Changing a nanobody against a Streptomyces protein

The target is a bacterial transcriptional activator domain-containing protein from Streptomyces, or possibly one domain of it: MRGRPFSGADLTWAAARIQEMLVRITDVAHTLATWHRTAPRPDLTAARRVVTRGLDIDDSAEILYQDWMLIENQAGNRAGVSAAYETLRTVNQRLEIGMEGETEKVFDTIMSRTAS

The starting nanobody, numbered sequentially along its chain, is: QVQLAETGGGLVQPGGARTLSCAASESNVILLLMGWYRQAPGKPRELVAEIALDGETNYGDSLKGRFTISRDNAANTVNLQMNNLAPEDTALYYCNAYRVSRSIVYQYWGQGTQVTVSS

In silico complex, binder last:
């Protein structure tokens, strides 16, 4: 549970339902962003918009930062890749959690200059 | 700031039906969960029904299938269809909603609308 206004109700249907919906919203955003980025004619503007909307709902959704880095990399925007990574680092520090290994792998792969 | 406005309360005869409606002031915010609670005089507030953004519902145990909740996600409105009303359904009915922003859960309440079932 992440909100103080909804304290003490961690085990209620409402709390469980909200958490489940955040997961599903994140899954949909990830799927759509991946489709827009990897389609035969990529639409990186649409991909970025989908990620941004998902992060407005849940700014702790680490998979969407991975998508953000991949989108910016495909756009040739290395500053944007770094910005996405640093934004996630700030969020994880606020939440007192570590960066996921897959996120580090995505970042390292992009920044290694083994360009495709 | 989200404000919730209930409509549809009033006096109804036993066995009657009534639809409560609640609208959020902001149609562009995502409300992950909307619902209805009620409070009769001298009793604690109790859940009537909740409905998630994806349509999943949860009903209070005392309703015996007489109430149906629905929502319009584009308009951020929630409706409660109440059938076969009885005097024990007399209460102040509150709309509520949940929003998540920046990982914080925010809960909002309406001012309530009175439903009175005359005996």

All structures and binding outcomes here are computed predictions, not laboratory measurements.

Step 1. The nanobody's CDR3 takes alanine in place of Ser101, which grazes target Asp56 and Ile57, and leucine in place of Ile104, which rests on target Pro5. The calculation shows no clear preference, so the starting sequence remains the working design. Neither new residue keeps a steady contact, suggesting that the old ones contribute little.

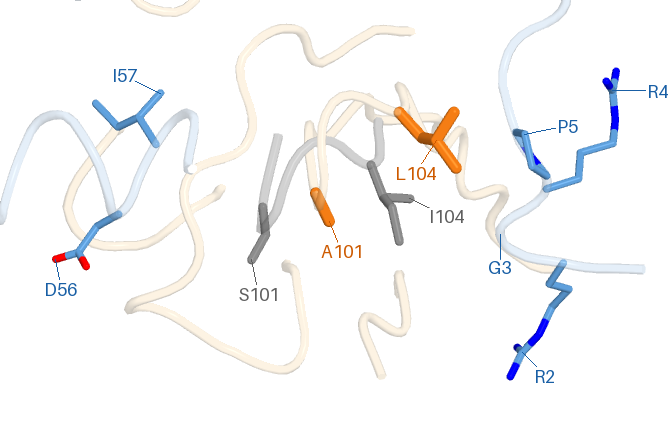
Alanine in place of Ser101 and leucine in place of Ile104 near target Pro5, Asp56 and Ile57, with old side chains gray, new ones orange and target residues blue. Only one of the repeated predictions is pictured each time, with dashes for its possible hydrogen bonds; the text goes by what most predictions agree on, which may be fewer bonds.

Step 2. The only change is phenylalanine in place of Ser101, at the same light contact with target Asp56 and Ile57. It outperforms in silico and joins the working design. The ring lies against target Asp56, and binder Ser103 gains a backbone hydrogen bond with target Ile57, so the larger side chain may help seat the loop.

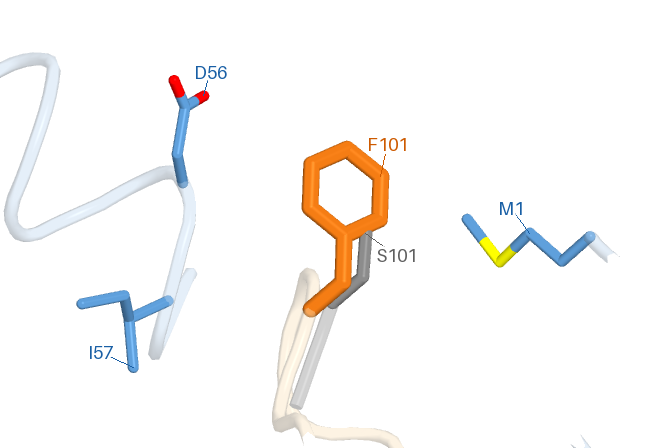
Phenylalanine in place of Ser101, beside target Asp56 and Ile57.

Step 3. CDR1 takes isoleucine in place of Leu32, which touches target Met21 and Leu22. CDR3 takes leucine in place of Val100, glutamate in place of Val105 and phenylalanine in place of Tyr106, which respectively meet target Leu22 and Ile57, Phe6 and Ile18, and Gly3. The modelled interaction gets weaker, and the set is dropped. No reliable binding geometry emerges, though charged glutamate beside nonpolar groups is a plausible liability.

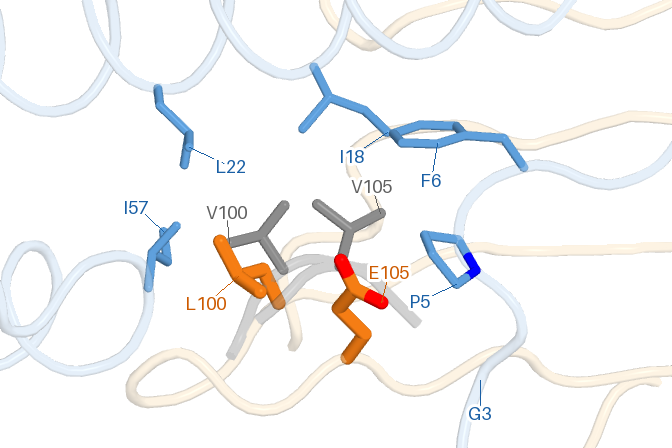
Glutamate in place of Val105 and leucine in place of Val100, near target Phe6, Ile18 and Leu22.

Step 4. CDR2 receives tyrosine in place of Asn58, a neighbor of target Trp13. CDR3 receives leucine in place of Tyr98, which touches target Phe6 and Ile18, and histidine in place of Tyr108, beside target Arg2 and Gly3. The calculation strongly disfavors the combination. With the nanobody's placement uncertain, no single change can be blamed.

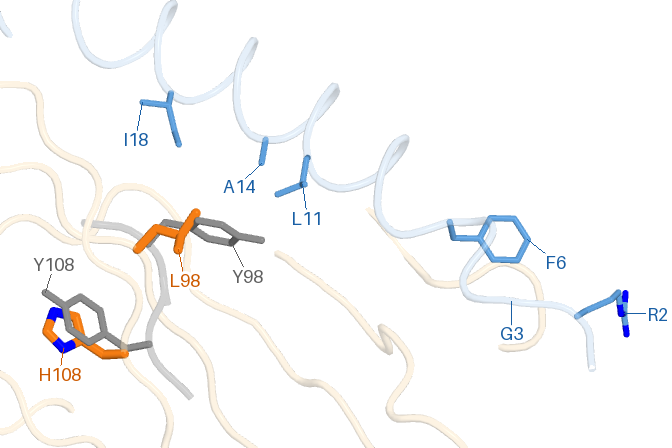
Leucine in place of Tyr98 and histidine in place of Tyr108, near target Arg2, Phe6 and Ile18.

Step 5. Near target Trp13, CDR2 gets tyrosine in place of Glu50 and isoleucine in place of Thr57. CDR3 gets isoleucine in place of Phe101, which leans on target Asp56, and asparagine in place of Arg102, which forms a salt bridge with that aspartate. This variant underperforms badly in silico and cannot be positioned reliably. Crowding at target Trp13 or loss of the charge pair could contribute.

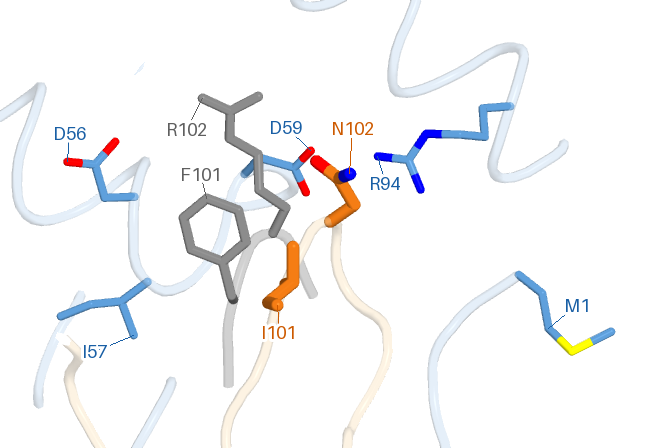
Asparagine in place of Arg102 and isoleucine in place of Phe101, near target Asp56, Ile57 and Asp59.

Step 6. This step tries tyrosine in place of Leu32, glutamine in place of Tyr98 and histidine in place of Val100. Together the old residues cover target Phe6, Ile18, Met21, Leu22 and Ile57. The modelled interaction becomes much weaker, leaving no dependable arrangement. Polar groups probably suit this oily surface poorly, since burying them sheds water without supplying hydrogen-bond partners.

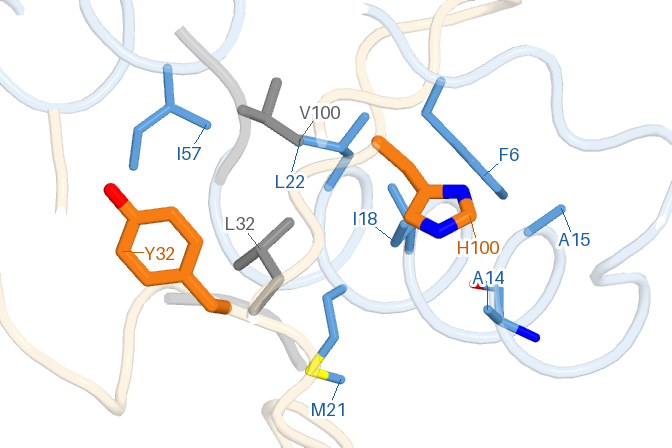
Histidine in place of Val100 and tyrosine in place of Leu32, laid onto the earlier pose near target Ile18, Met21 and Leu22.

Step 7. CDR1 takes isoleucine in place of Leu33, which touches target Trp13 and Ala14, and CDR3 takes lysine in place of Arg102, the partner of target Asp56. The calculation favors the pair, and both enter the working design. Lysine preserves the salt bridge, while isoleucine also reaches target Ile18. A better fit against that helix may explain the gain, although binder Leu32 loses touch with target Met21 and Leu22.

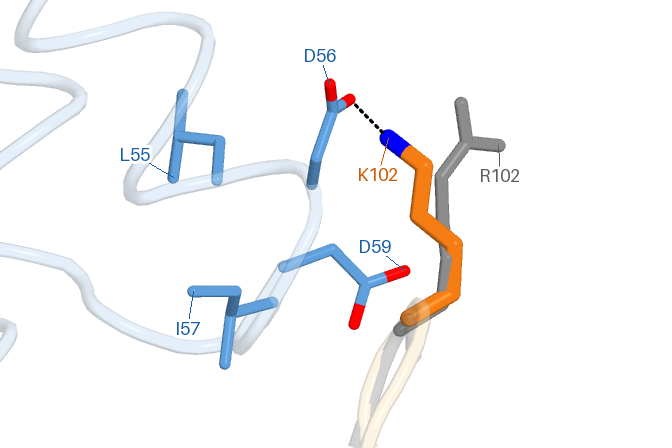
Lysine in place of Arg102, near target Asp56, Ile57 and Asp59.

Step 8. The variant has glutamate in place of Leu32, now against target Ile18, plus leucine in place of Glu50, serine in place of Thr57 and aspartate in place of Asn58, all near target Trp13. It falls far below the working design in silico. Its placement is unresolved, but new negative charges beside hydrophobic side chains are likely costly.

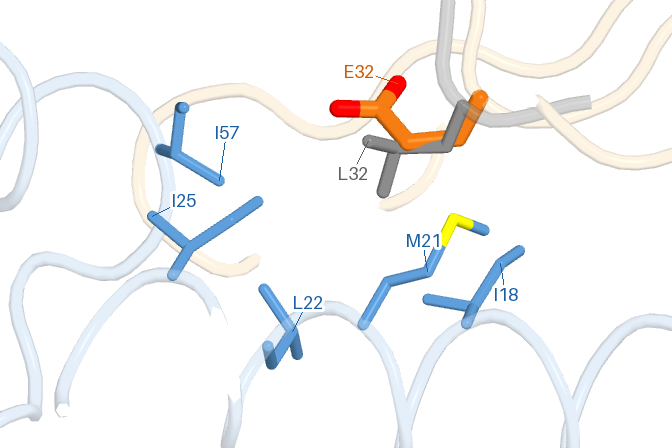
Glutamate in place of Leu32, near target Ile18, Met21 and Leu22.

Step 9. The changes are isoleucine in place of Val100, which contacts target Leu22 and Ile57, and tryptophan in place of Lys102, which pairs with target Asp56. The modelled interaction weakens sharply, and neither is kept. Isoleucine retains valine's contacts, while tryptophan turns to target Asp59 and Val91. The salt bridge disappears, as do binder Ser103's hydrogen bonds to target Ile57 and Asp58, suggesting that this loop accommodates the combination poorly.

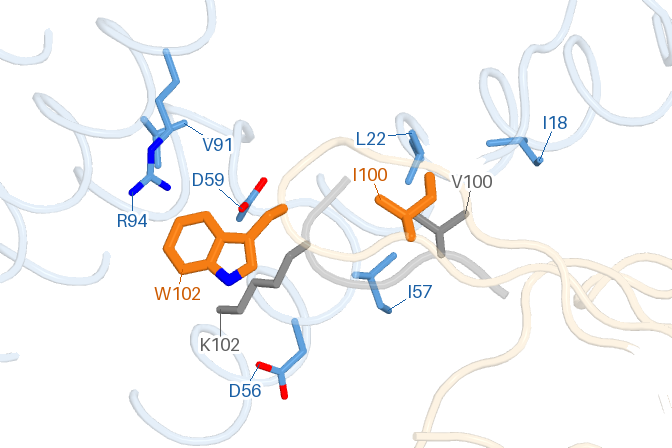
Tryptophan in place of Lys102 and isoleucine in place of Val100, near target Leu22, Asp59 and Val91.

Step 10. CDR3 gets lysine in place of Phe101, against target Asp56, and glycine in place of Ser103, which hydrogen-bonds to target Ile57, Asp58 and Asp59. The calculation finds them about level with the working design, which stays. Glycine keeps only the backbone bond to target Ile57, and binder Lys102 loses its salt bridge. New contacts from binder Tyr98 and Val105 to target Phe6 may compensate.

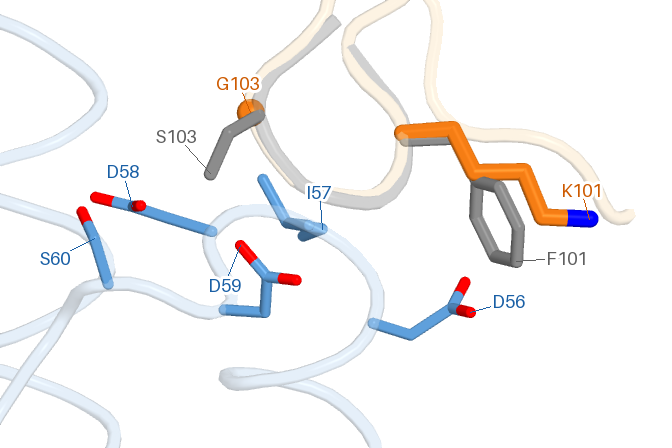
Glycine in place of Ser103 and lysine in place of Phe101, beside target Asp56 to Ser60.

Step 11. Next come arginine in place of Tyr98, which covers target Leu11, Ala14 and Ile18, and proline in place of Phe101, beside target Asp56. The pair is heavily disfavored by the calculation, with no trustworthy geometry. Arginine would bring charge onto a nonpolar patch, and proline could distort the loop backbone.

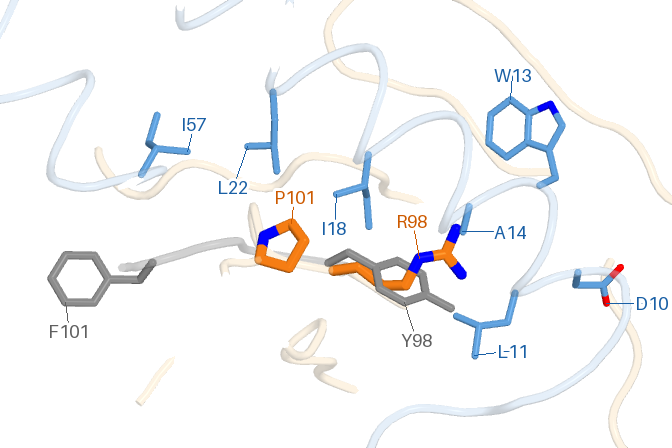
Proline in place of Phe101 and arginine in place of Tyr98, laid onto the earlier pose near target Leu11, Ile18 and Ile57.

Step 12. CDR1 takes threonine in place of Ile30, which brushes target Ile57. CDR3 takes glycine in place of Ser103, bonded to target Ile57 through Asp59, and threonine in place of Ile104, which has no lasting contact. The variant underperforms in silico and is set aside. Neither threonine engages the target steadily, so the serine's bonds to the aspartates seem to be lost without compensation.

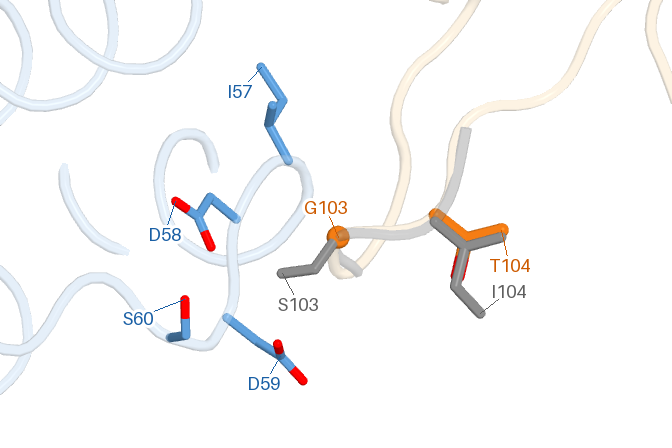
Glycine in place of Ser103 and threonine in place of Ile104, near target Ile57 to Ser60.

Step 13. Threonine in place of Ile30 and glycine in place of Ser103 now accompany tryptophan in place of Lys102; the old residues all meet target Asp56 to Asp59. The modelled interaction gets stronger, and all three are carried forward. Tryptophan lies against target Thr90 and Arg94, both it and glycine hydrogen-bond through their backbones to target Asp59, and threonine touches target Ile57. Each change has already appeared in a losing set, so context matters: flexible glycine may let the large ring settle.

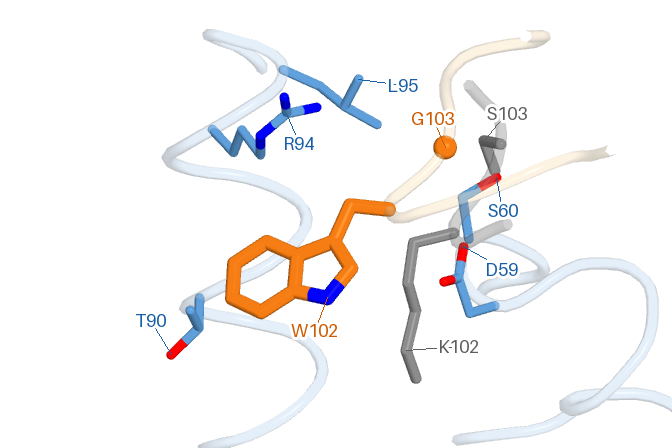
Tryptophan in place of Lys102 and glycine in place of Ser103, with the old binder laid onto the new pose near target Asp59, Thr90 and Arg94.

Step 14. This set has proline in place of Glu50, at target Trp13, and lysine in place of Tyr98, at target Phe6, Ala14 and Ile18. It adds asparagine in place of Ile104, at target Pro5 and Leu95, and arginine in place of Tyr108, at target Arg2 and Gly3. The calculation disfavors it by a wide margin. The nanobody shifts, lysine only skims target Ala14, and asparagine and arginine find no steady partner. Lost hydrophobic coverage is a likely cause.

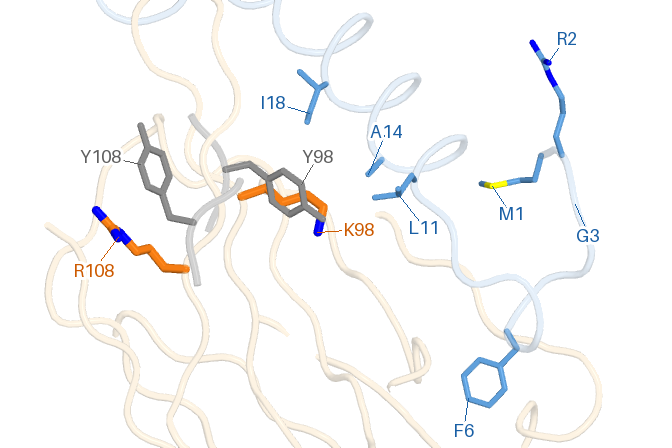
Lysine in place of Tyr98 and arginine in place of Tyr108, near target Arg2, Phe6, Ala14 and Ile18.

Step 15. CDR1 gets valine in place of Ile33, which touches target Trp13, Ala14 and Ile18. Around target Asp59, CDR3 gets arginine in place of Phe101, serine in place of Gly103 and lysine in place of Trp102, whose ring meets target Thr90 and Arg94. The result greatly underperforms in silico. Arginine forms a salt bridge with target Asp56 and serine restores its hydrogen bonds. These apparently cannot repay losing the tryptophan contacts and the reach to target Ile18.

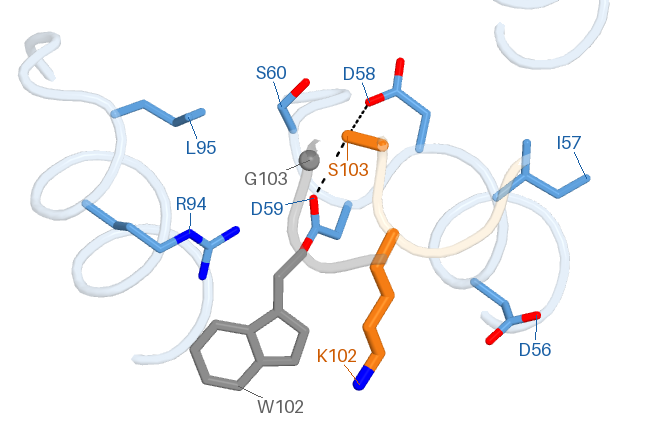
Lysine in place of Trp102 and serine in place of Gly103, near target Asp56, Asp59 and Arg94.

Step 16. CDR2 takes asparagine in place of Asp54, which forms salt bridges with target Arg17 and Arg24. CDR3 takes isoleucine in place of Val100, at target Leu22 and Asp58; threonine in place of Ile104, at target Pro5 and Leu95; and arginine in place of Tyr106, which touches target Gly3 to Pro5 and hydrogen-bonds to target Arg94. The calculation favors the set, which becomes the working design. Asparagine meets target Met21, isoleucine keeps valine's partners, threonine grazes target Leu95, and arginine lies against target Arg2 despite their like charges. These contacts do not readily explain the gain.

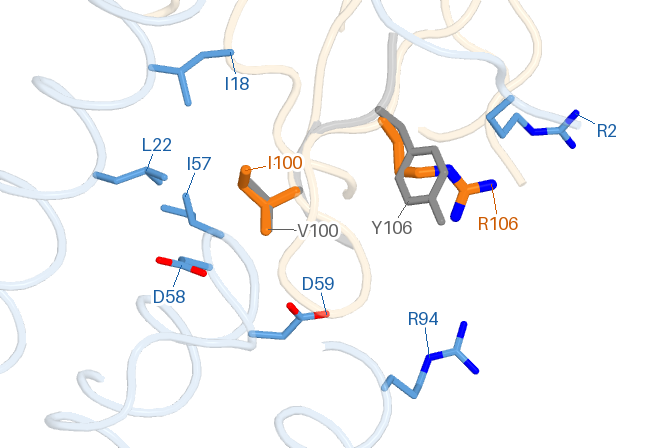
Isoleucine in place of Val100 and arginine in place of Tyr106, near target Arg2, Leu22 and Asp58.

Step 17. The variant carries methionine in place of Ile33, at target Trp13, Ala14 and Ile18, and methionine in place of Ala52, at target Met21. It also has tryptophan in place of Thr104 and glutamate in place of Gln107, which lightly touch target Leu95 and Phe6 respectively. The modelled interaction is far weaker, and the placement is uncertain. The longer side chains may overfill a snug interface.

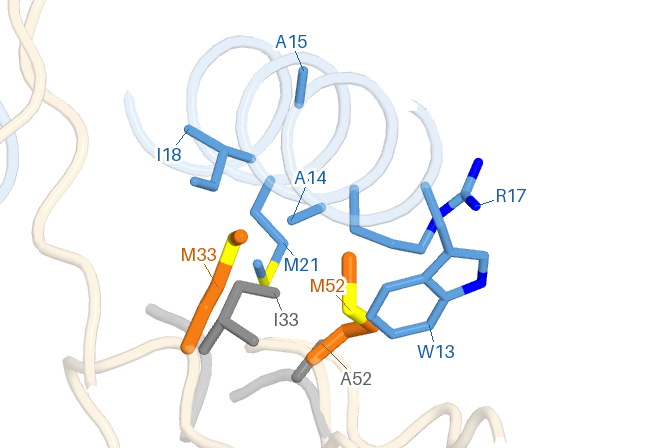
Methionine in place of both Ile33 and Ala52, laid onto the earlier pose near target Trp13, Ile18 and Met21.

Step 18. This step puts arginine in place of Thr30, at target Ile57, and serine in place of Glu56, which pairs with target Arg17. It adds serine in place of Phe101, just reaching target Asp59, and arginine in place of Trp102, against target Thr90, Val91 and Arg94. The calculation strongly disfavors the set and yields no reliable arrangement. Losing the ring and the salt bridge may both matter.

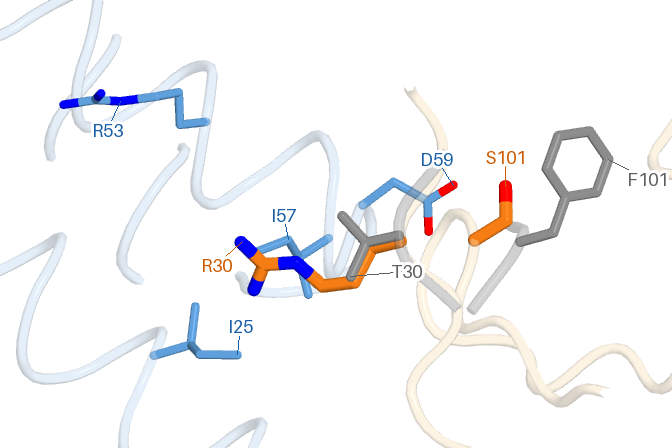
Arginine in place of Thr30 and serine in place of Phe101, laid onto the earlier pose near target Ile57 and Asp59.

Step 19. Leucine in place of Tyr98 is tried alone, where the ring covers target Leu11, Ala14 and Ile18. The modelled interaction is essentially unchanged, so tyrosine stays. Leucine retains only target Ile18, suggesting that a nonpolar contact there matters more than aromaticity.

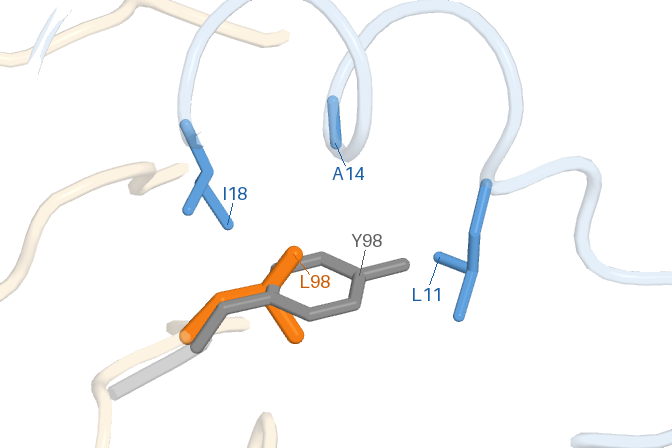
Leucine in place of Tyr98, near target Leu11, Ala14 and Ile18.

The best design comes from step 16 and far outperforms the start in silico, with a confidently predicted interface. Its accumulated changes are Thr30, Ile33, Asn54, Ile100, Phe101, Trp102, Gly103, Thr104 and Arg106.

Final sequence: QVQLAETGGGLVQPGGARTLSCAASESNVTLLIMGWYRQAPGKPRELVAEIALNGETNYGDSLKGRFTISRDNAANTVNLQMNNLAPEDTALYYCNAYRIFWGTVRQYWGQGTQVTVSS

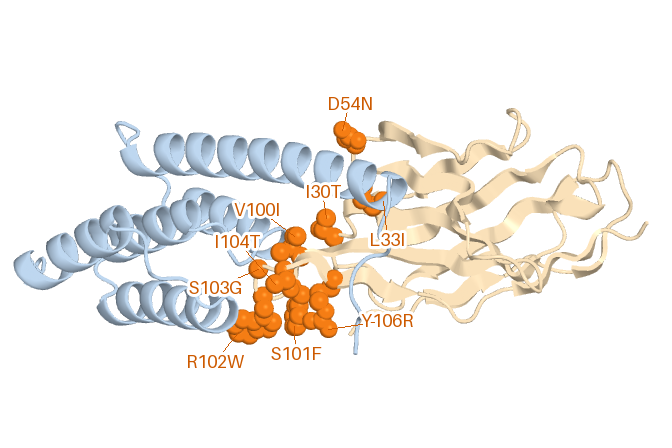
The final complex, with the target pale blue, the binder pale orange and side chains that differ from the start as orange spheres.

The predictions favor hydrophobic coverage of the target helix bearing Trp13, Ala14, Ile18, Met21 and Leu22. Binder Leu32, Ile33 and Ile100 supply aliphatic side chains, with small Ala52 alongside and tyrosine or leucine at 98. Binder Glu50 and Asn58 flank target Trp13, and binder Glu56 pairs with target Arg17, though the salt bridges of binder Asp54 appear dispensable.

In CDR3, the predictions favor tryptophan at 102 against target Thr90, Val91 and Arg94, in company with Gly103 and Thr30, and with backbone hydrogen bonds to target Asp59. Phenylalanine at 101 helps early but has little contact in the end. Combinations that put charged or polar groups at binder positions 32 or 98, add bulk at 50, 52 or 58, or remove the seated tryptophan are disfavored, though these warnings all rest on several changes made together.